A methionine in an exposed turn marked one edge of the site, just before the lysine that carries biotin in this protein family. The target was the 1.3S subunit of methylmalonyl-CoA carboxyltransferase from Bacteroidota, and the binder was an antibody Fv. All structures and binding outcomes came from computed models of the complex, not from measurement.

Target sequence: MNGQTRSVEVADKKAGVKKIAHTKATADTHIGTPLQGMLSKVFVKPGDQVKKNTPLFTIEAMKMETTITAPKDFKIEKVVLAEGNLVEADDLVLETN

Starting design: VH: QVQLVQSGAEVKKPGSSVKVSCKASGGNFSRHSYSWVRQAPGQGLEWMGWIYPIYGVVNYAQKFQGRVIITADESSNTAYMELNSLKSEDTAVYYCAKMLTPLDLEDPNEDVRALDIWGQGTMVTVSS VL: DIVLTQTPLSLPVSLGDQASISCRSSQSLLYNNGNTYLHWYLQKPGQSPKLLIYKVSNRFSGVPDRFSGSGSGTDFTLKISRVEAEDLGVYFCSQNYTNITITFGAGTKLELK

Here is the predicted structure of the unmutated complex.
């Protein structure tokens, strides 16, 4: 997903393949991913009010699925990356209030 | 600048447990991953596991699975490593170490995955 | 687990010598994003380990330019162009290829002849 947050294109000359770099989670209102893998499910939409421990999304890697839950109560402002995206650690997935 | 300060040396009997603390200062505790690494006397470094506090995600080295519990307390900016069923071969210095994240980097898109700040180490001696 | 094999395990030197330390991985450390997650740490006597080189060849902040790293895939080298007394200690290579598990080489002790 490339809404108002533009992914930076990174050239990888060793592999001969262009890679899309995603925005990293750096702010208190950012929810990123602790792991690399595929963003397999996203359970929330903009406008949702979620409570601590509410499932937000899943990351699939090496035949296991990790569910990321809300660390506190907040409202979902934006879903930055959609299901099916390959992600790396600390990639921004959600913006919150 | 982040600093990691660990709890003091401990002497334990076989079969007991130890819980080592690692207090972070000068940074965003919750948004860093913290590893535990031990070193037996005269030996190399052995990674035990990591925690990413904001996400509550932990991973353990297979050797320690079932004996180690890594936790974090965000209110005190402290990570903990508890090792159960201690044996004499668990005698070691235990380090906590912080992984570089985009918060630490001039280019936040650089992916490094290296341990940049280490605690001073905690000697745990297991003897009868 | 990814096994890292360091050679030599002990490297006696005189001050001013060039030193070279090898690290071999049981599998390629080149990730699909083009990064190679092979790092070098130095542990001086009585101290905690410190990051020296990250991702093969990048010197960490404050590391002198006499240290250089090279290699690709499975074979990596750390070189010191002129050994100084403060360089003595144990050098560890480390990998974080999966960002799930970390392993270390057994270490190379750089010591005076």

Heavy- and light-chain residues carry H: and L: and are numbered sequentially along each chain; target residues have no prefix. At the start, the heavy chain lay against target loops around T26, P34 and D90, while the light chain met Q36, E88 and that methionine, M62.

Trial 1 made the swaps L:Y97T/L:N99T in CDR-L3, where the tyrosine grazed Q36 and the asparagine brushed P34, L35, Q36 and A89. The variant outperformed the starting design in silico and became the current lead. L:T97 hydrogen-bonded to Q36 through its own backbone, while L:T99 packed against Q36 and bonded to its backbone. The compact threonines may have let the loop settle closer.

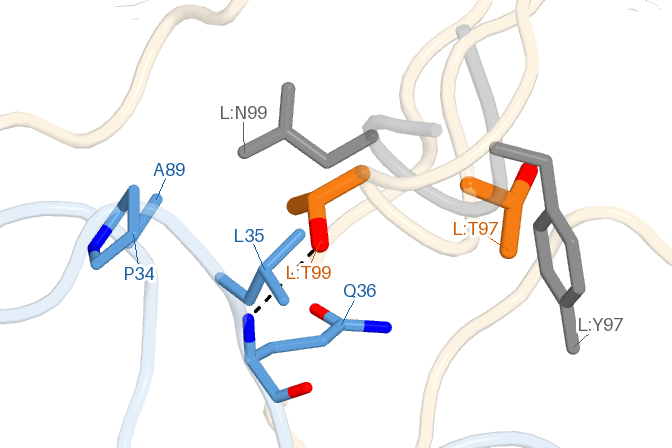
L:Y97T/L:N99T beside P34, L35, Q36 and A89, with old side chains gray, new ones orange and target residues blue. Dashes in these pictures mark polar contacts in a single prediction; the text counts only contacts that most of the models share.

Trial 2 tested H:Y52F/L:T98K. In CDR-H2, H:Y52 rested on P34 and D90 and hydrogen-bonded to D90; L:T98 only skimmed Q36 and M62. The result was a large predicted loss. Phenylalanine kept P34 but lost D90, the lysine gained nothing, and L:N33 let go of E88. The missing tyrosine hydroxyl was a likely cause, which a new salt bridge from H:R113 to E88 did not offset.

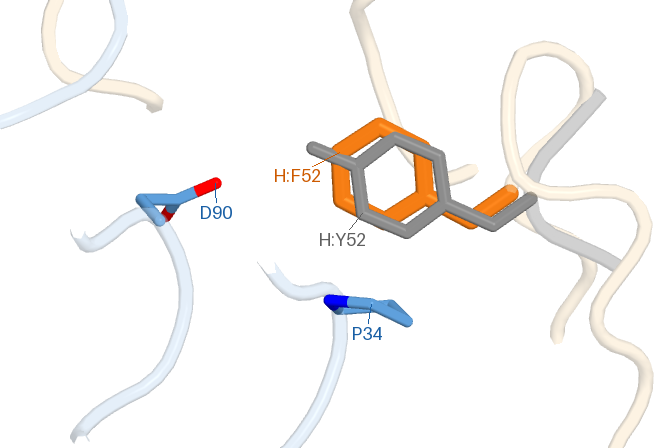
H:Y52F with target P34 and D90.

Trial 3 combined H:G56E/H:T101S. The CDR-H2 glycine had no steady contact, and the CDR-H3 threonine lightly touched D90. This pair was predicted to bind better and became the current lead. Neither new residue held the target, so any benefit was probably indirect. H:P108 came to rest on T26, L:Y31 shifted its packing from Q36 to E88 and hydrogen-bonded there, and the bonds from H:R113 to Q36 and L:N33 to E88 disappeared.

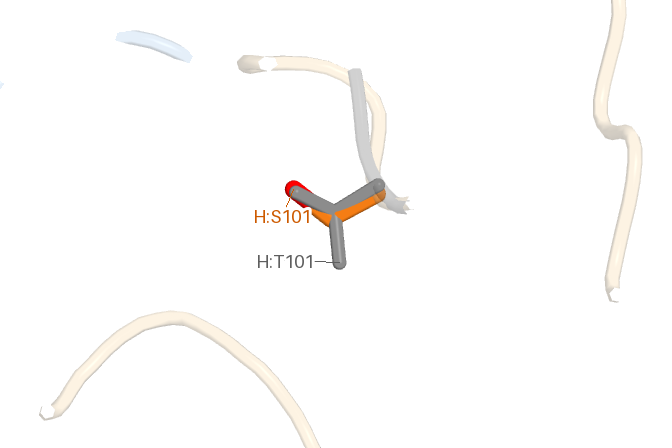
H:T101S, with the old binder laid onto the new pose and no target residue near enough to draw.

Trial 4 introduced H:D107L/H:P108I in CDR-H3, where the aspartate made no lasting contact and the proline lay on T26. It underperformed the current lead in silico. Neither new side chain engaged the target, the pose shifted, and L:Y31 traded E88 for packing on Q36. Removing proline may have loosened the loop, with no hydrophobic contact in return.

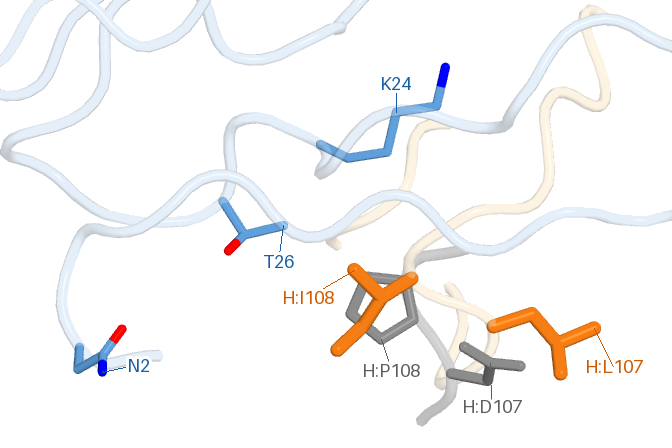
H:D107L/H:P108I near N2, K24 and T26.

Trial 5 changed both CDR-H2 tyrosines with H:Y52F/H:Y55W. H:Y52 held P34 and D90, while H:Y55 hydrogen-bonded to the G32 backbone and covered G32, T33, P34 and I68. Binding was predicted to be far worse, and no reliable pose emerged. Both swaps kept an aromatic ring but removed a hydroxyl, suggesting that rings alone were insufficient.

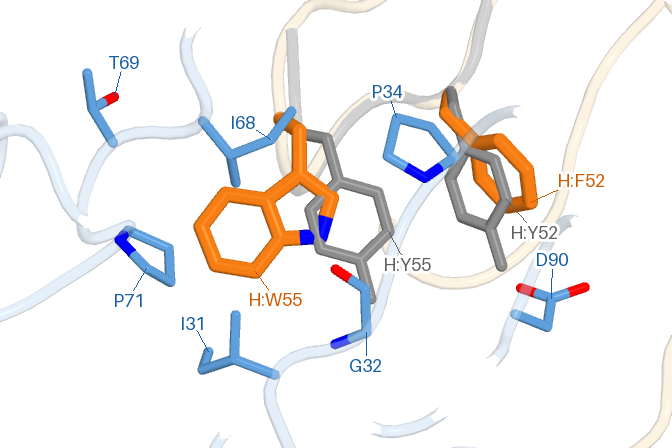
H:Y52F/H:Y55W laid onto the earlier pose, near G32, P34, I68 and D90.

Trial 6 was H:R31Q/H:Y55P. The CDR-H1 arginine hydrogen-bonded to the backbone of D28 and H30, and the tyrosine covered the patch around G32. A large predicted loss followed, with the binder's placement uncertain. Glutamine lacks arginine's reach and charge, while proline offers no hydroxyl and constrains the backbone; either could have been responsible.

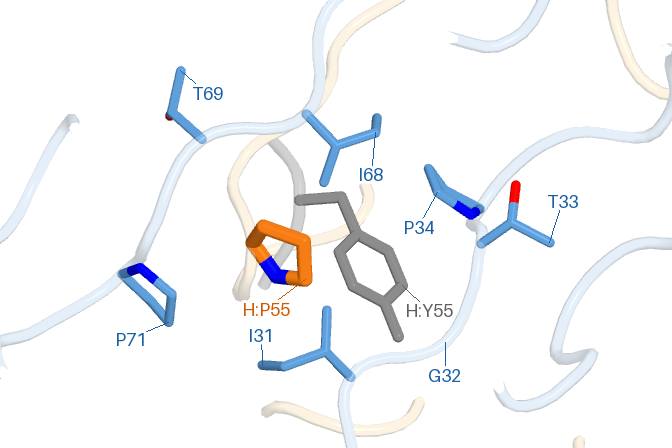
H:Y55P with G32, T33, P34 and I68.

Trial 7, H:R31L/H:Y55Q, replaced the same two residues that bonded to the backbone at D28, H30 and G32. The variant badly underperformed in silico and gave no dependable complex. Leucine's side chain cannot donate hydrogen bonds, and glutamine, which can, probably could not replace a flat ring against G32 and P34.

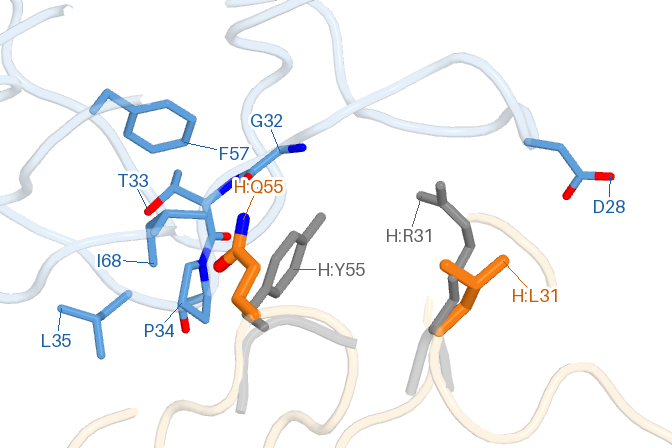
H:R31L/H:Y55Q laid onto the earlier pose, near D28, G32, P34 and I68.

Trial 8 paired H:R31N/L:Y31H. The arginine held the D28 and H30 backbone; the CDR-L1 tyrosine hydrogen-bonded to Q36 and E88 and leaned on E88. The pair was predicted to bind much worse, and its pose could not be trusted. Both replacements were polar but shorter, and may have fallen short of their partners.

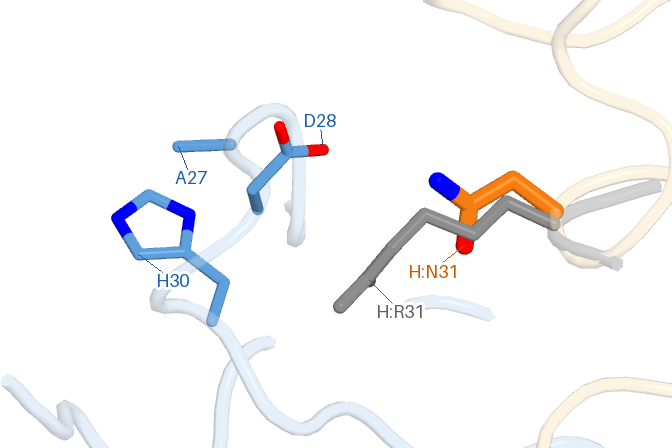
H:R31N laid onto the earlier pose beside A27, D28 and H30.

Trial 9 made H:E106P/L:N96D, at CDR-H3 and CDR-L3 positions without steady target contact. It brought a predicted gain and became the current lead. The new residues also stayed off the target, but the pose moved. H:N109 bonded to the K24 backbone, H:D111 packed against E88, and L:Y31 packed on Q36 in place of bonding to it, while H:Y55 left I68 and H:P108 left T26. Proline may have favored a useful loop shape, though the swaps could not be separated.

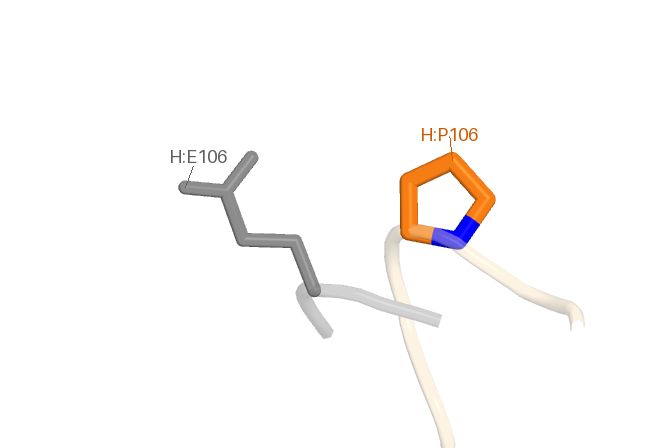
H:E106P, with no target residue close enough to draw.

Trial 10 tried H:Y52N/H:L103H, replacing the tyrosine on P34 and D90 and the CDR-H3 leucine on T26. Predicted binding fell sharply, and no credible pose remained. Asparagine probably could not span P34 and D90 as tyrosine did, and histidine may have suited T26 less well than a nonpolar side chain.

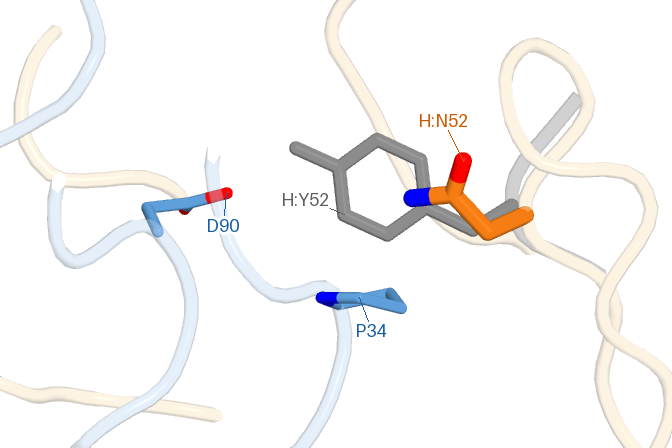
H:Y52N with P34 and D90.

Trial 11 applied H:V57A/H:S101Q. The CDR-H2 valine sat against P34 and T66, and the serine grazed D90. This design underperformed the current lead by a wide margin in silico. Alanine retained only P34, and glutamine still just brushed D90. H:D111 gained a salt bridge to K24, but L:T98 came off M62 and L:T99 off L35, so thinner hydrophobic packing was a plausible cause.

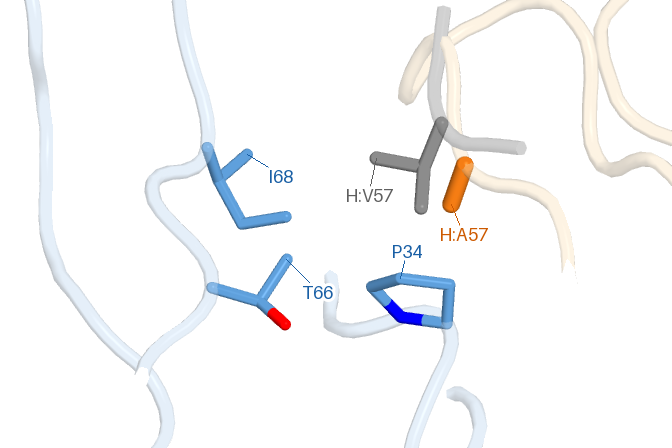
H:V57A with P34, T66 and I68.

Trial 12 used H:R31S/H:N109Y. Both old residues hydrogen-bonded to target backbone, the arginine at A27, D28 and H30 and the asparagine at K24. The predicted loss was large, and the complex was too uncertain to read. Serine was probably too short to bridge that loop, and tyrosine may have crowded K24.

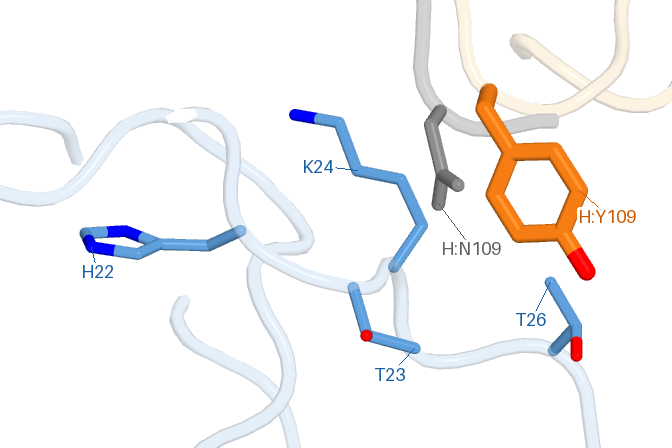
H:N109Y near H22, T23, K24 and T26.

Trial 13 exchanged two arginines through H:R31G/H:R113D. The first bonded to the A27, D28 and H30 backbone, and the second, in CDR-H3, to Q36. The variant was predicted to bind far worse and found no settled pose. Glycine left no side chain for those bonds, and the added negative charge may have suited a site bearing E88 and D90 poorly.

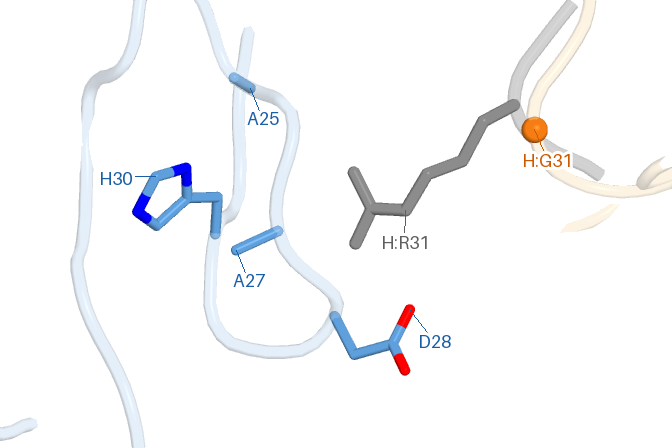
H:R31G laid onto the earlier pose beside A25, A27, D28 and H30.

Trial 14 examined H:R31Y/H:P102K, altering the same backbone-bonding arginine and the CDR-H3 proline that rested on K24 and D90. It gave a steep predicted loss without a trustworthy pose. A single hydroxyl seemed a poor substitute for arginine's spread of donors, and lysine may have been repelled by K24.

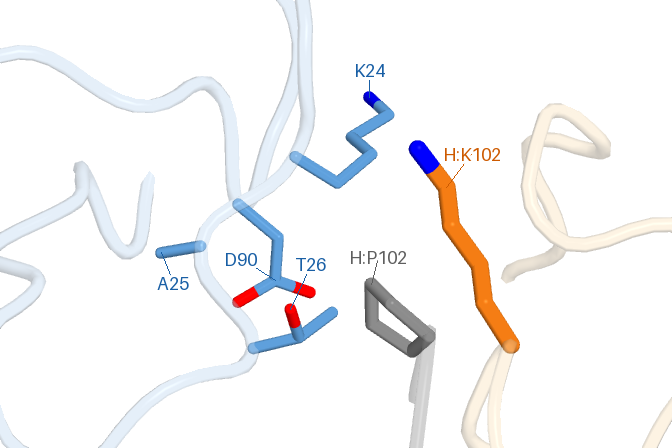
H:R31Y/H:P102K at position 102, laid onto the earlier pose near K24, T26 and D90.

Trial 15 joined H:V57F/L:T99N. The valine touched P34 and T66, while the threonine packed on L35 and Q36 and bonded to the Q36 backbone. The design was predicted to bind worse. Phenylalanine added L35, asparagine kept the threonine's contacts, H:E56 formed a salt bridge with K52, and L:I100 lost A61. These mostly favorable contacts did not explain the result.

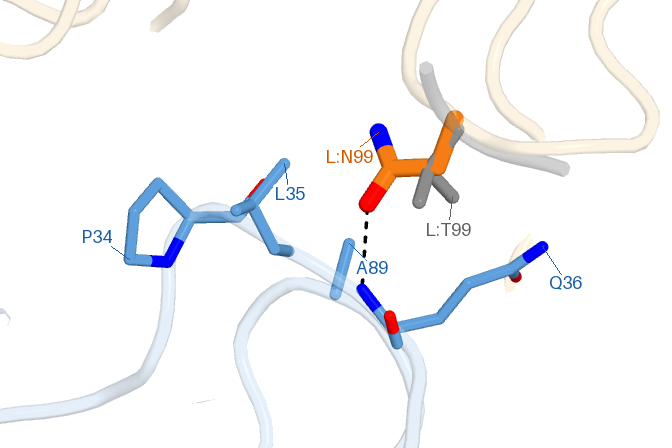
L:T99N with P34, L35, Q36 and A89.

Trial 16 made H:N109S/H:D111A in CDR-H3. The asparagine bonded to the K24 backbone, and the aspartate lay against E88 despite their like charges. The variant greatly underperformed in silico. Both smaller residues merely grazed K24, although L:N35 and L:Y37 gained hydrogen bonds to E88. Losing the K24 bond and the E88 packing may have outweighed any relief of repulsion.

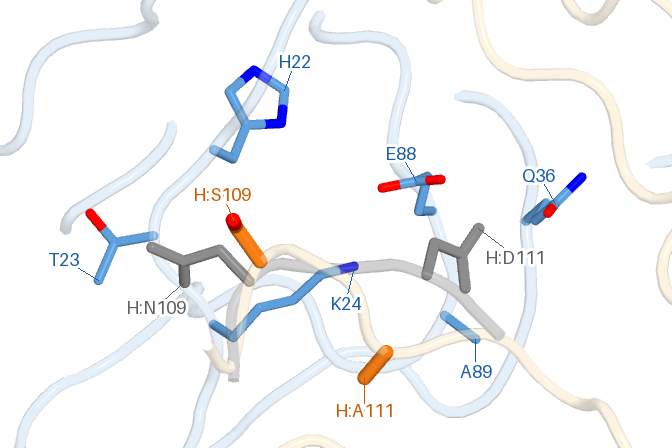
H:N109S/H:D111A near K24, Q36, E88 and A89.

The best design was the lead from trial 9, carrying H:G56E/H:T101S/H:E106P and L:N96D/L:Y97T/L:N99T. It was predicted to bind far better than the start, with a confidently modelled interface.

Final design: VH: QVQLVQSGAEVKKPGSSVKVSCKASGGNFSRHSYSWVRQAPGQGLEWMGWIYPIYEVVNYAQKFQGRVIITADESSNTAYMELNSLKSEDTAVYYCAKMLSPLDLPDPNEDVRALDIWGQGTMVTVSS VL: DIVLTQTPLSLPVSLGDQASISCRSSQSLLYNNGNTYLHWYLQKPGQSPKLLIYKVSNRFSGVPDRFSGSGSGTDFTLKISRVEAEDLGVYFCSQDTTTITITFGAGTKLELK

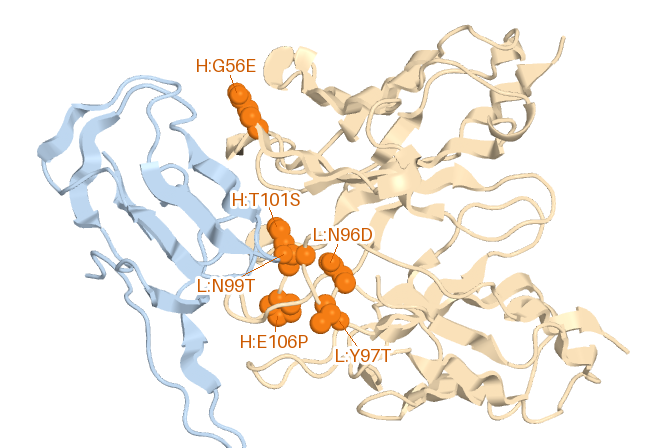
The whole final complex, with the target pale blue, the binder pale orange and side chains that differ from the start shown as orange spheres.

Every trial changed two residues, so no single swap's effect was isolated. Still, the predictions favored keeping a long, positive hydrogen-bond donor at H:R31 for the backbone of A27, D28 and H30. They favored hydroxyl-bearing rings at H:Y52 and H:Y55, packing on P34 while bonding to D90 and the G32 backbone. Every variant that altered any of these three suffered a large predicted loss.

Around that core, the favored design used a modest hydrophobe at H:V57 against P34 and T66, nonpolar H:P102 and H:L103 against K24 and T26, and an amide at H:N109 for the K24 backbone. Compact threonines at L:T97 and L:T99 engaged Q36, L:I100 covered A61 and M62, and polar L:N33 met E88. The predicted gains came from changing residues that touched the target lightly or not at all. The predictions argued against stripping the core's hydrogen-bonding groups, shrinking side chains already packed on the target, or assuming that an extra salt bridge or one fewer like-charge pair would compensate.